# Minibinder design against ribosomal protein uL22

The target is the bacterial large ribosomal subunit protein uL22.

Target sequence: MQVTAREKYIRMSPRKMRLVVDAVRGKPVNEALAILRFMPTVAAEAVRKAVASAVANAENNDALDAEDLYIHSITSDTGPSMKRFRPRAHGRVSPLIKRSANLTVVLAEKES

Starting binder: GEEEEEEEYERKFIKLLVKYIKEIEEDPKLSKKLDKLTKEMWESPKSDKFYMEVLKRMGGKEVSAEEFIKAVKEAYKKVFQ

Computed backbone of the complex, before any changes:
Amino acid sequence: MQVTAREKYIRMSPRKMRLVVDAVRGKPVNEALAILRFMPTVAAEAVRKAVASAVANAENNDALDAEDLYIHSITSDTGPSMKRFRPRAHGRVSPLIKRSANLTVVLAEKES
Amino acid sequence: GEEEEEEEYERKFIKLLVKYIKEIEEDPKLSKKLDKLTKEMWESPKSDKFYMEVLKRMGGKEVSAEEFIKAVKEAYKKVFQ
Repeated sequence: MQVTAREKYIRMSPRKMRLVVDAVRGKPVNEALAILRFMPTVAAEAVRKAVASAVANAENNDALDAEDLYIHSITSDTGPSMKRFRPRAHGRVSPLIKRSANLTVVLAEKES
Repeated sequence: GEEEEEEEYERKFIKLLVKYIKEIEEDPKLSKKLDKLTKEMWESPKSDKFYMEVLKRMGGKEVSAEEFIKAVKEAYKKVFQ
């Protein structure tokens, strides 16, 4: 049985997300959460939140146990870029480009 | 380029973390210490020098989770304090 969770519009570049995603792909969910907890990057927090949400969905909706779950697949795709403006003196603004990522997490049950 | 080099240091740091994660998680003293350091680094300005400093202190030697955490602590002090 597989459980999918998606997190869209994460304010993080897809490249930074890739390093974190690669570190946890294929691991049991509890090990993945431990790795993410100790990574000192904003990208790791986003990934941890998405994995934790997927685990909660599996537990609440499908009565699965986290100890029986692993990360079957996890991918980071480019999300929409957002144009933001920083305030400047005299009511002027300057443009900023804010990148985003879409994260897809698929959990599956381990087989014995 | 510089971006590729920064990614390389971060990747090596992540490999070390993954290597020691089970030992760290099984020892509440080590887990608590690393959790505190990670939280402080999360709130600090990010610095790629931190990853390089950790790797420098490990010196290519694989010793223990305690030595890894010590290297993280000393690197944090040097780079962020």

All structures and binding outcomes here are computer predictions, not measurements.

## Binder helix 2 and target residues 36–45

Step 1 is T38E, replacing a binder threonine that rests against target F38 and P40. The variant is predicted to bind far more loosely. The model finds no reliable placement for it, probably because a charge is costly beside these nonpolar rings. The starting design remains the template for further swaps.

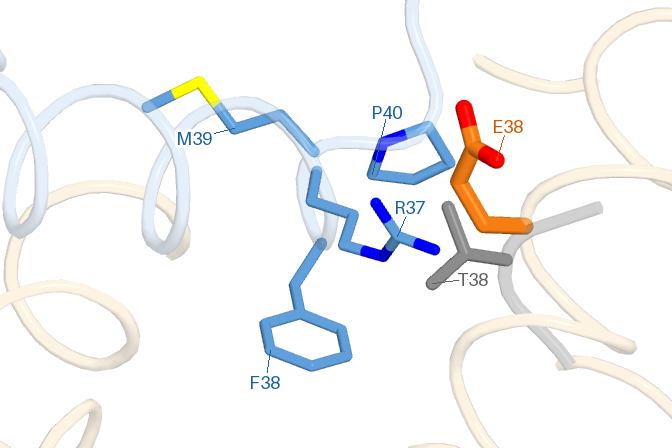
T38E near target F38 and P40, with the old side chain gray, the new one orange and target residues blue. The close-ups each come from a single predicted structure, whose polar contacts are dashed; the text goes by what most predictions agree on, which may be fewer bonds.

Step 2 tries T38V at the same threonine. If this swap goes ahead, the template is expected to be outperformed. Valine retains only the contact with target F38, but trading a hydroxyl for a methyl likely suits that aromatic surface. T38V is kept.

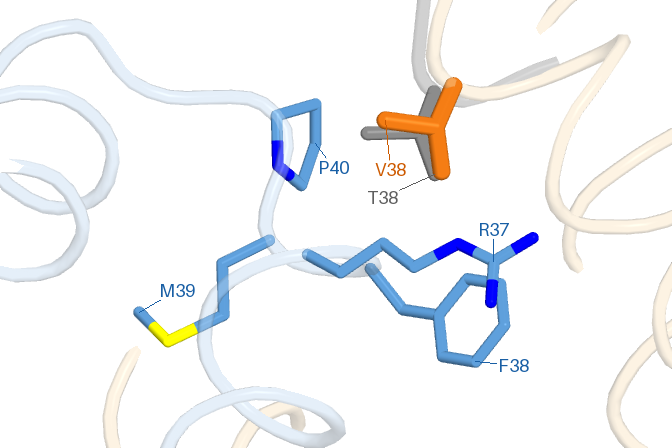
T38V beside target F38 and P40.

Step 3, W42R, replaces a tryptophan lying against target T41, V42 and E45. Its predicted effect is to improve binding. Arginine hydrogen-bonds to the target backbone at L36, M39 and T41, touches P40 and T41, and forms a salt bridge with E45. Backbone carbonyls and a nearby acid plausibly favor its charged, donor-rich tip. Binder E7 also gains a salt bridge to target R18. W42R is kept.

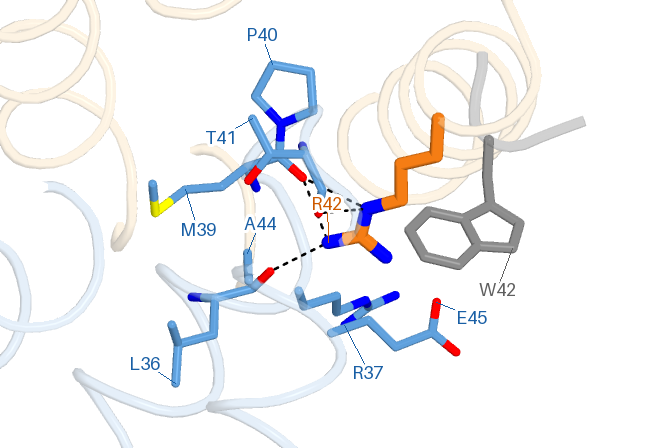
W42R among target L36, M39, T41 and E45.

## Around target A34, I35 and R37

Step 4 combines E25K, which touches target A34, with S31N, where serine grazes target R37 and F38. The pair renders the binder neither more nor less potent in the prediction. Lysine still meets A34, and asparagine hydrogen-bonds to R37, perhaps too near solvent to add much. The template stands.

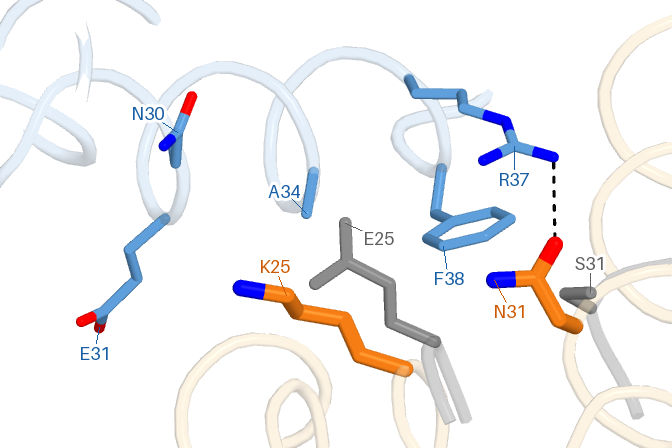
E25K and S31N near target A34, R37 and F38.

Step 5 tries S31A at that same serine. The modelled association seems to hold. Alanine brushes target R37 and F38 just as lightly, suggesting the hydroxyl contributes little. The swap is not adopted here.

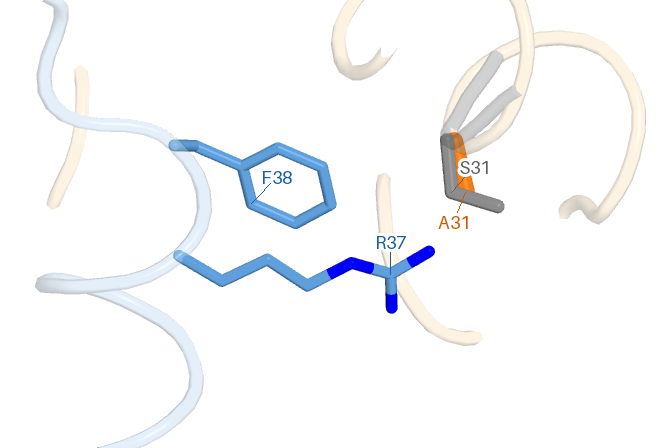
S31A beside target R37 and F38.

Step 6 pairs E3Y, at the fringe of target R15, with I21L, where isoleucine meets target A34, I35 and F38. The variant is predicted to bind much like the template. Tyrosine leans on R15, while leucine loses I35 and binder V18 loses target K27. These changes may offset each other, and neither swap is kept.

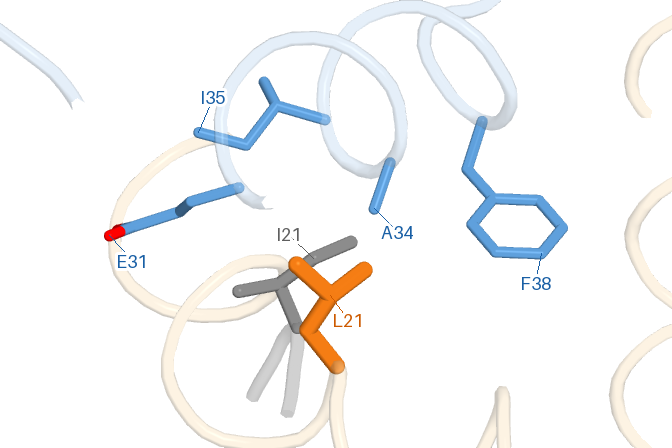
I21L near target A34, I35 and F38.

Step 7 combines V18I, against target K27 and I35, with M41L, against target P40. With both in place, the template is expected to be outdone. The partners are unchanged, so a snugger nonpolar fit may be responsible, though neither swap can be credited separately. Both are kept.

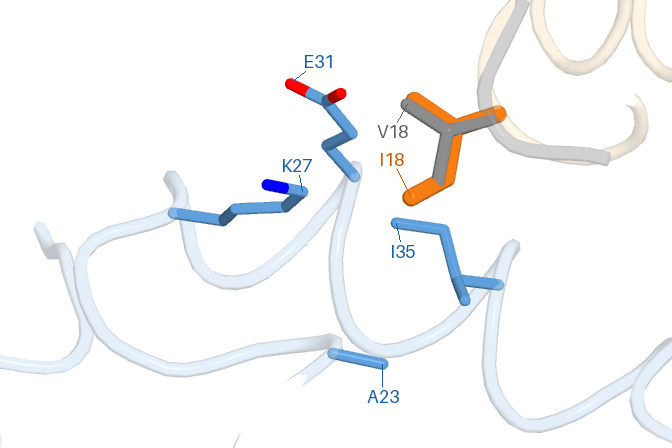
V18I beside target K27 and I35.

## The target's R15–R18 patch and the P40 edge

Step 8 makes E3R, F13Y and L34A. The old residues form a salt bridge with target R15, touch target P40 and touch target F38, respectively. The predicted effect is to reduce binding. Tyrosine hydrogen-bonds to the F38 backbone and alanine still reaches F38, but the new arginine sits near target K16, and binder E7 loses its bridge to target R18. Charge repulsion and a smaller residue 34 could both contribute. The template stays.

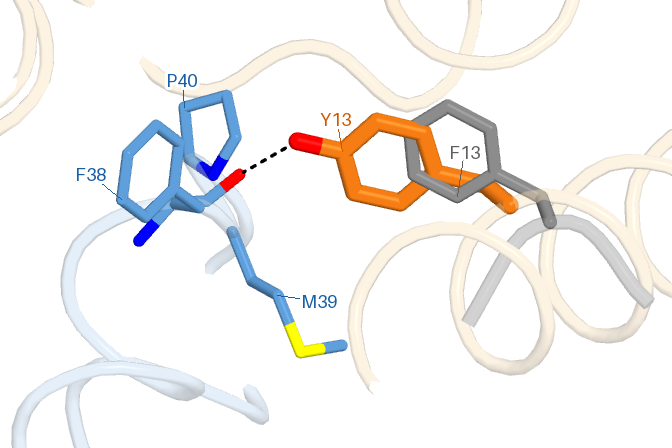
F13Y near target F38, M39 and P40.

Step 9 pairs E7W, whose glutamate bridges to target R15 and R18, with Y51W, beside target P40. Together they render the binder far less potent in the prediction. The tryptophans lie against R15 and P40, and both salt bridges are gone. Losing the acid at this basic patch is a likely cost, although bulk at 51 may also matter. Both are dropped.

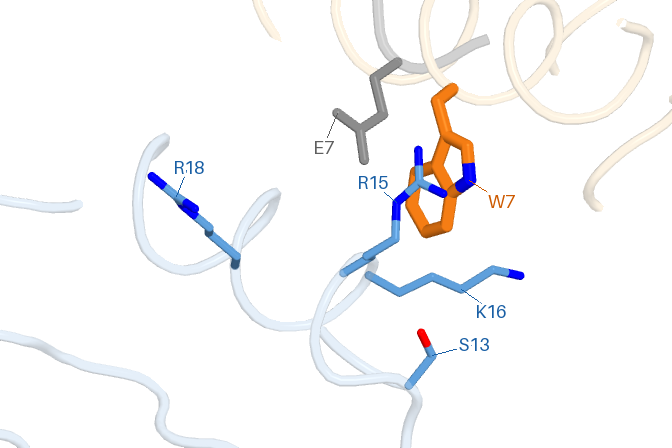
E7W near target R15, K16 and R18.

Step 10 combines I21V, S31A and Y51H. The isoleucine contacts target A34, I35 and F38, the serine skims R37 and F38, and the tyrosine touches P40. The modelled association seems to improve. Valine keeps all three partners, alanine stays peripheral, and histidine has no lasting hold on the target. S31A alone was neutral earlier, hinting at the smaller residues at 21 or 51, but the contacts do not explain the gain. All three are kept.

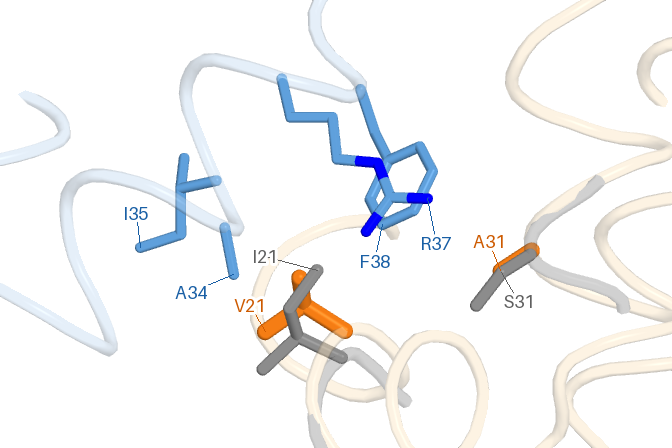
I21V and S31A near target A34, I35, R37 and F38.

## The nonpolar center and positions outside it

Step 11 makes K33A, K36E and F80M, at positions with no persistent target contact. The variant is predicted to bind more loosely. The new residues also stay clear, while binder R42 gains a hydrogen bond to the target R37 backbone and binder F50 reaches target P40. The contacts do not account for the loss, and the swaps are dropped.

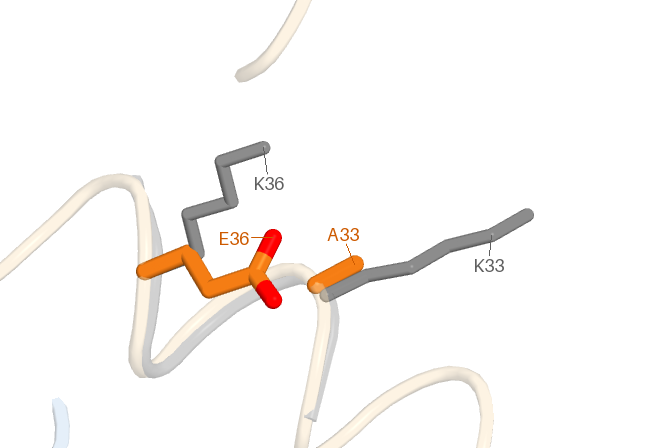
K33A and K36E, with no target residue close enough to draw.

Step 12 makes F13W, I14M and L34M, whose old side chains meet target P40, M39 and F38, respectively. If these go ahead, the template is expected to be by far the better binder. Those contacts survive, M14 adds target L19 and V20, and binder E6 bridges to target K16. Despite the extra contacts, larger or more flexible side chains may disturb the fit. None is kept.

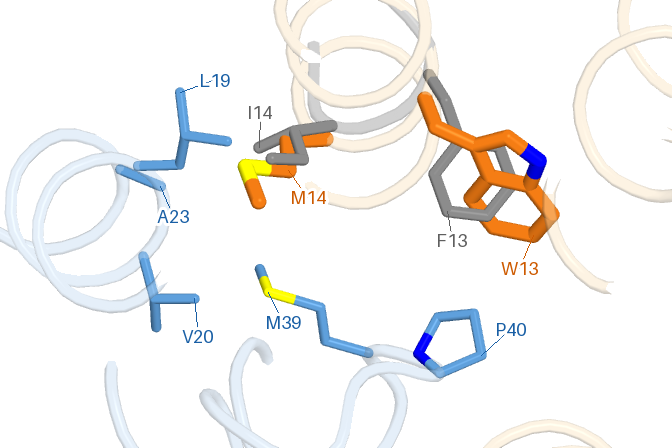
I14M and F13W near target L19, V20, M39 and P40.

Step 13 is D27S, in a binder loop that does not engage the target. Its predicted effect on binding is essentially nothing. Serine also stays out of the interface, which probably explains the indifference. The template is unchanged.

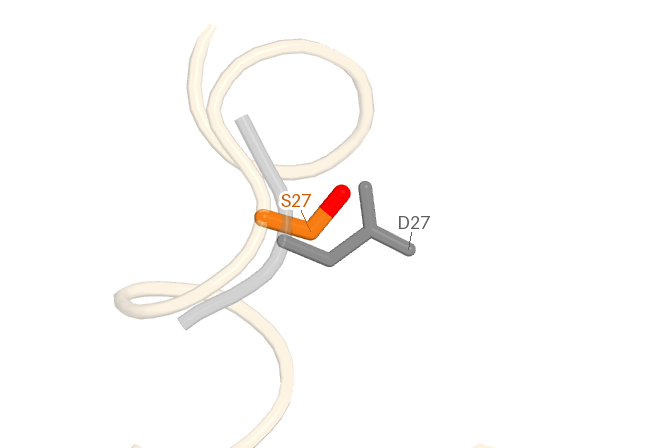
D27S, with no target residue within drawing range.

Step 14 combines E6A, K33A and Y76F, none at a regular contact position. The set renders the binder less potent in the prediction. The replacements also stay off the target. Binder E7 loses its bridge to target R18, but it does so in neutral steps 5 and 6 too, so the cause is unclear. The swaps are dropped.

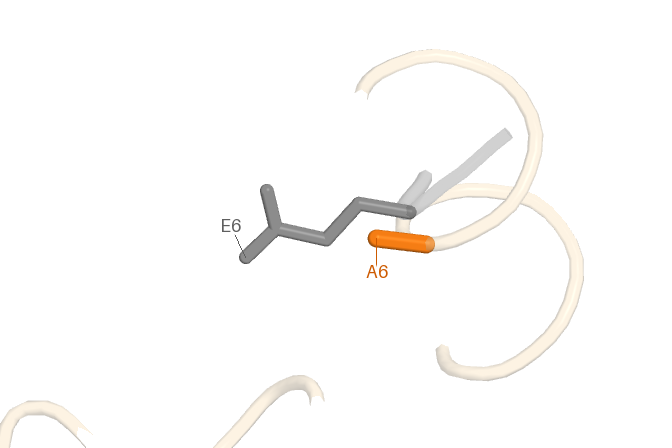
E6A, with no target residue near enough to show.

## Binder helix 2 and its neighbors

Step 15, R42Q, replaces the arginine that bonds to the target backbone and E45. The modelled association seems to deteriorate. Glutamine retains only the contact with target P40. Shorter and uncharged, it loses the hydrogen bonds and salt bridge, supporting the idea that they drive the gain in step 3. R42 stays.

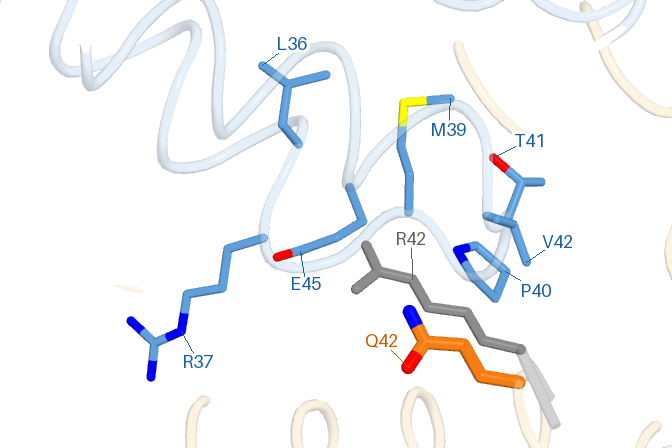
R42Q near target L36, M39, P40, T41 and E45.

Step 16 combines E25H, at the margin of target A34 and R37, with L34V and V38I, both against target F38. The variant is predicted to bind far more loosely. Histidine meets A34, both nonpolar replacements keep F38, and isoleucine adds P40. Reshaping two side chains around one ring may spoil the fit, but the contacts identify no culprit. The template stands.

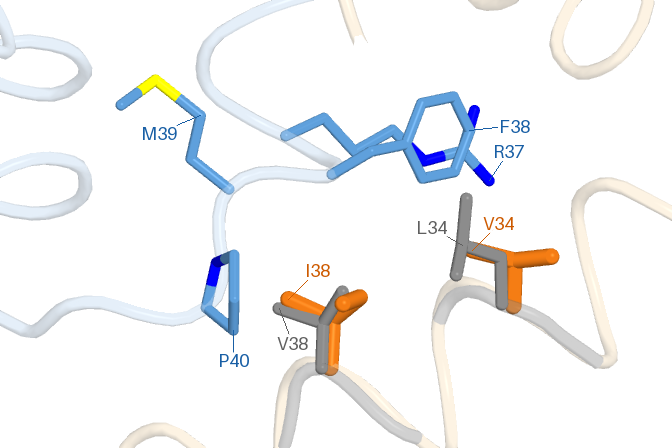
V38I and L34V beside target F38 and P40.

Step 17 pairs E23D with K33A, both away from the contact surface. If they go ahead, the template is expected to remain the better binder. Neither replacement engages the target. Aspartate favors helices less than glutamate, which could matter. K33A appears in three weaker variants but never alone, so its role is unresolved. Neither is kept.

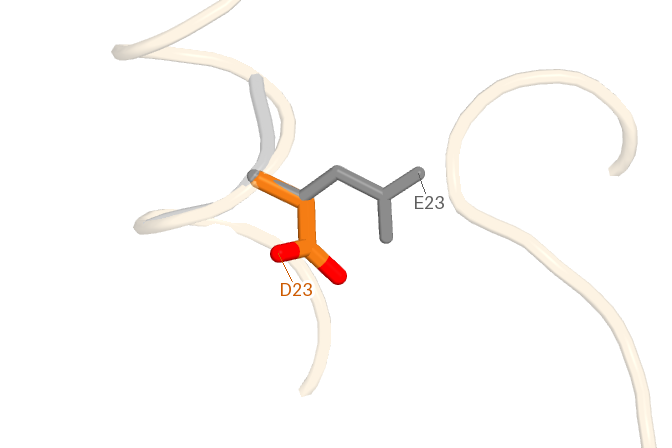
E23D, with no target residue close enough to draw.

## The whole interface

The best design comes from step 10 and carries V18I, I21V, S31A, T38V, M41L, W42R and Y51H. It is predicted to bind far better than the start, with a confidently modelled interface.

Final binder: GEEEEEEEYERKFIKLLIKYVKEIEEDPKLAKKLDKLVKELRESPKSDKFHMEVLKRMGGKEVSAEEFIKAVKEAYKKVFQ

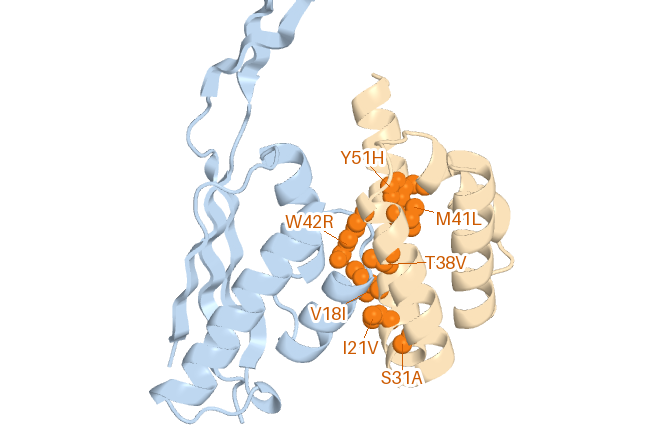
The final complex, with the target pale blue, the binder pale orange and side chains that differ from the start as orange spheres.

The predictions favor a nonpolar face over the target's A34–P40 stretch. Binder L17, V21, I24, L34 and V38 surround target F38, while I14 meets M39, I18 meets I35, and F13 and L41 meet P40. Single swaps give the clearest evidence: valine suits binder position 38, and arginine suits 42, where it reaches the target backbone and E45.

Acids appear to suit the basic edges, with binder E3 and E7 facing target R15, E7 also reaching R18, and D35 pairing with target R37. Binder positions 27 and 31 tolerate the small changes tried.

The predictions argue against glutamate at binder position 38 and glutamine at 42. Less certainly, since these swaps come in groups, they disfavor removing the acids at 3 and 7, enlarging 13 or 51, and replacing I14 or L34. Extra contacts alone do not signal tighter predicted binding, and swaps away from the interface can still weaken it.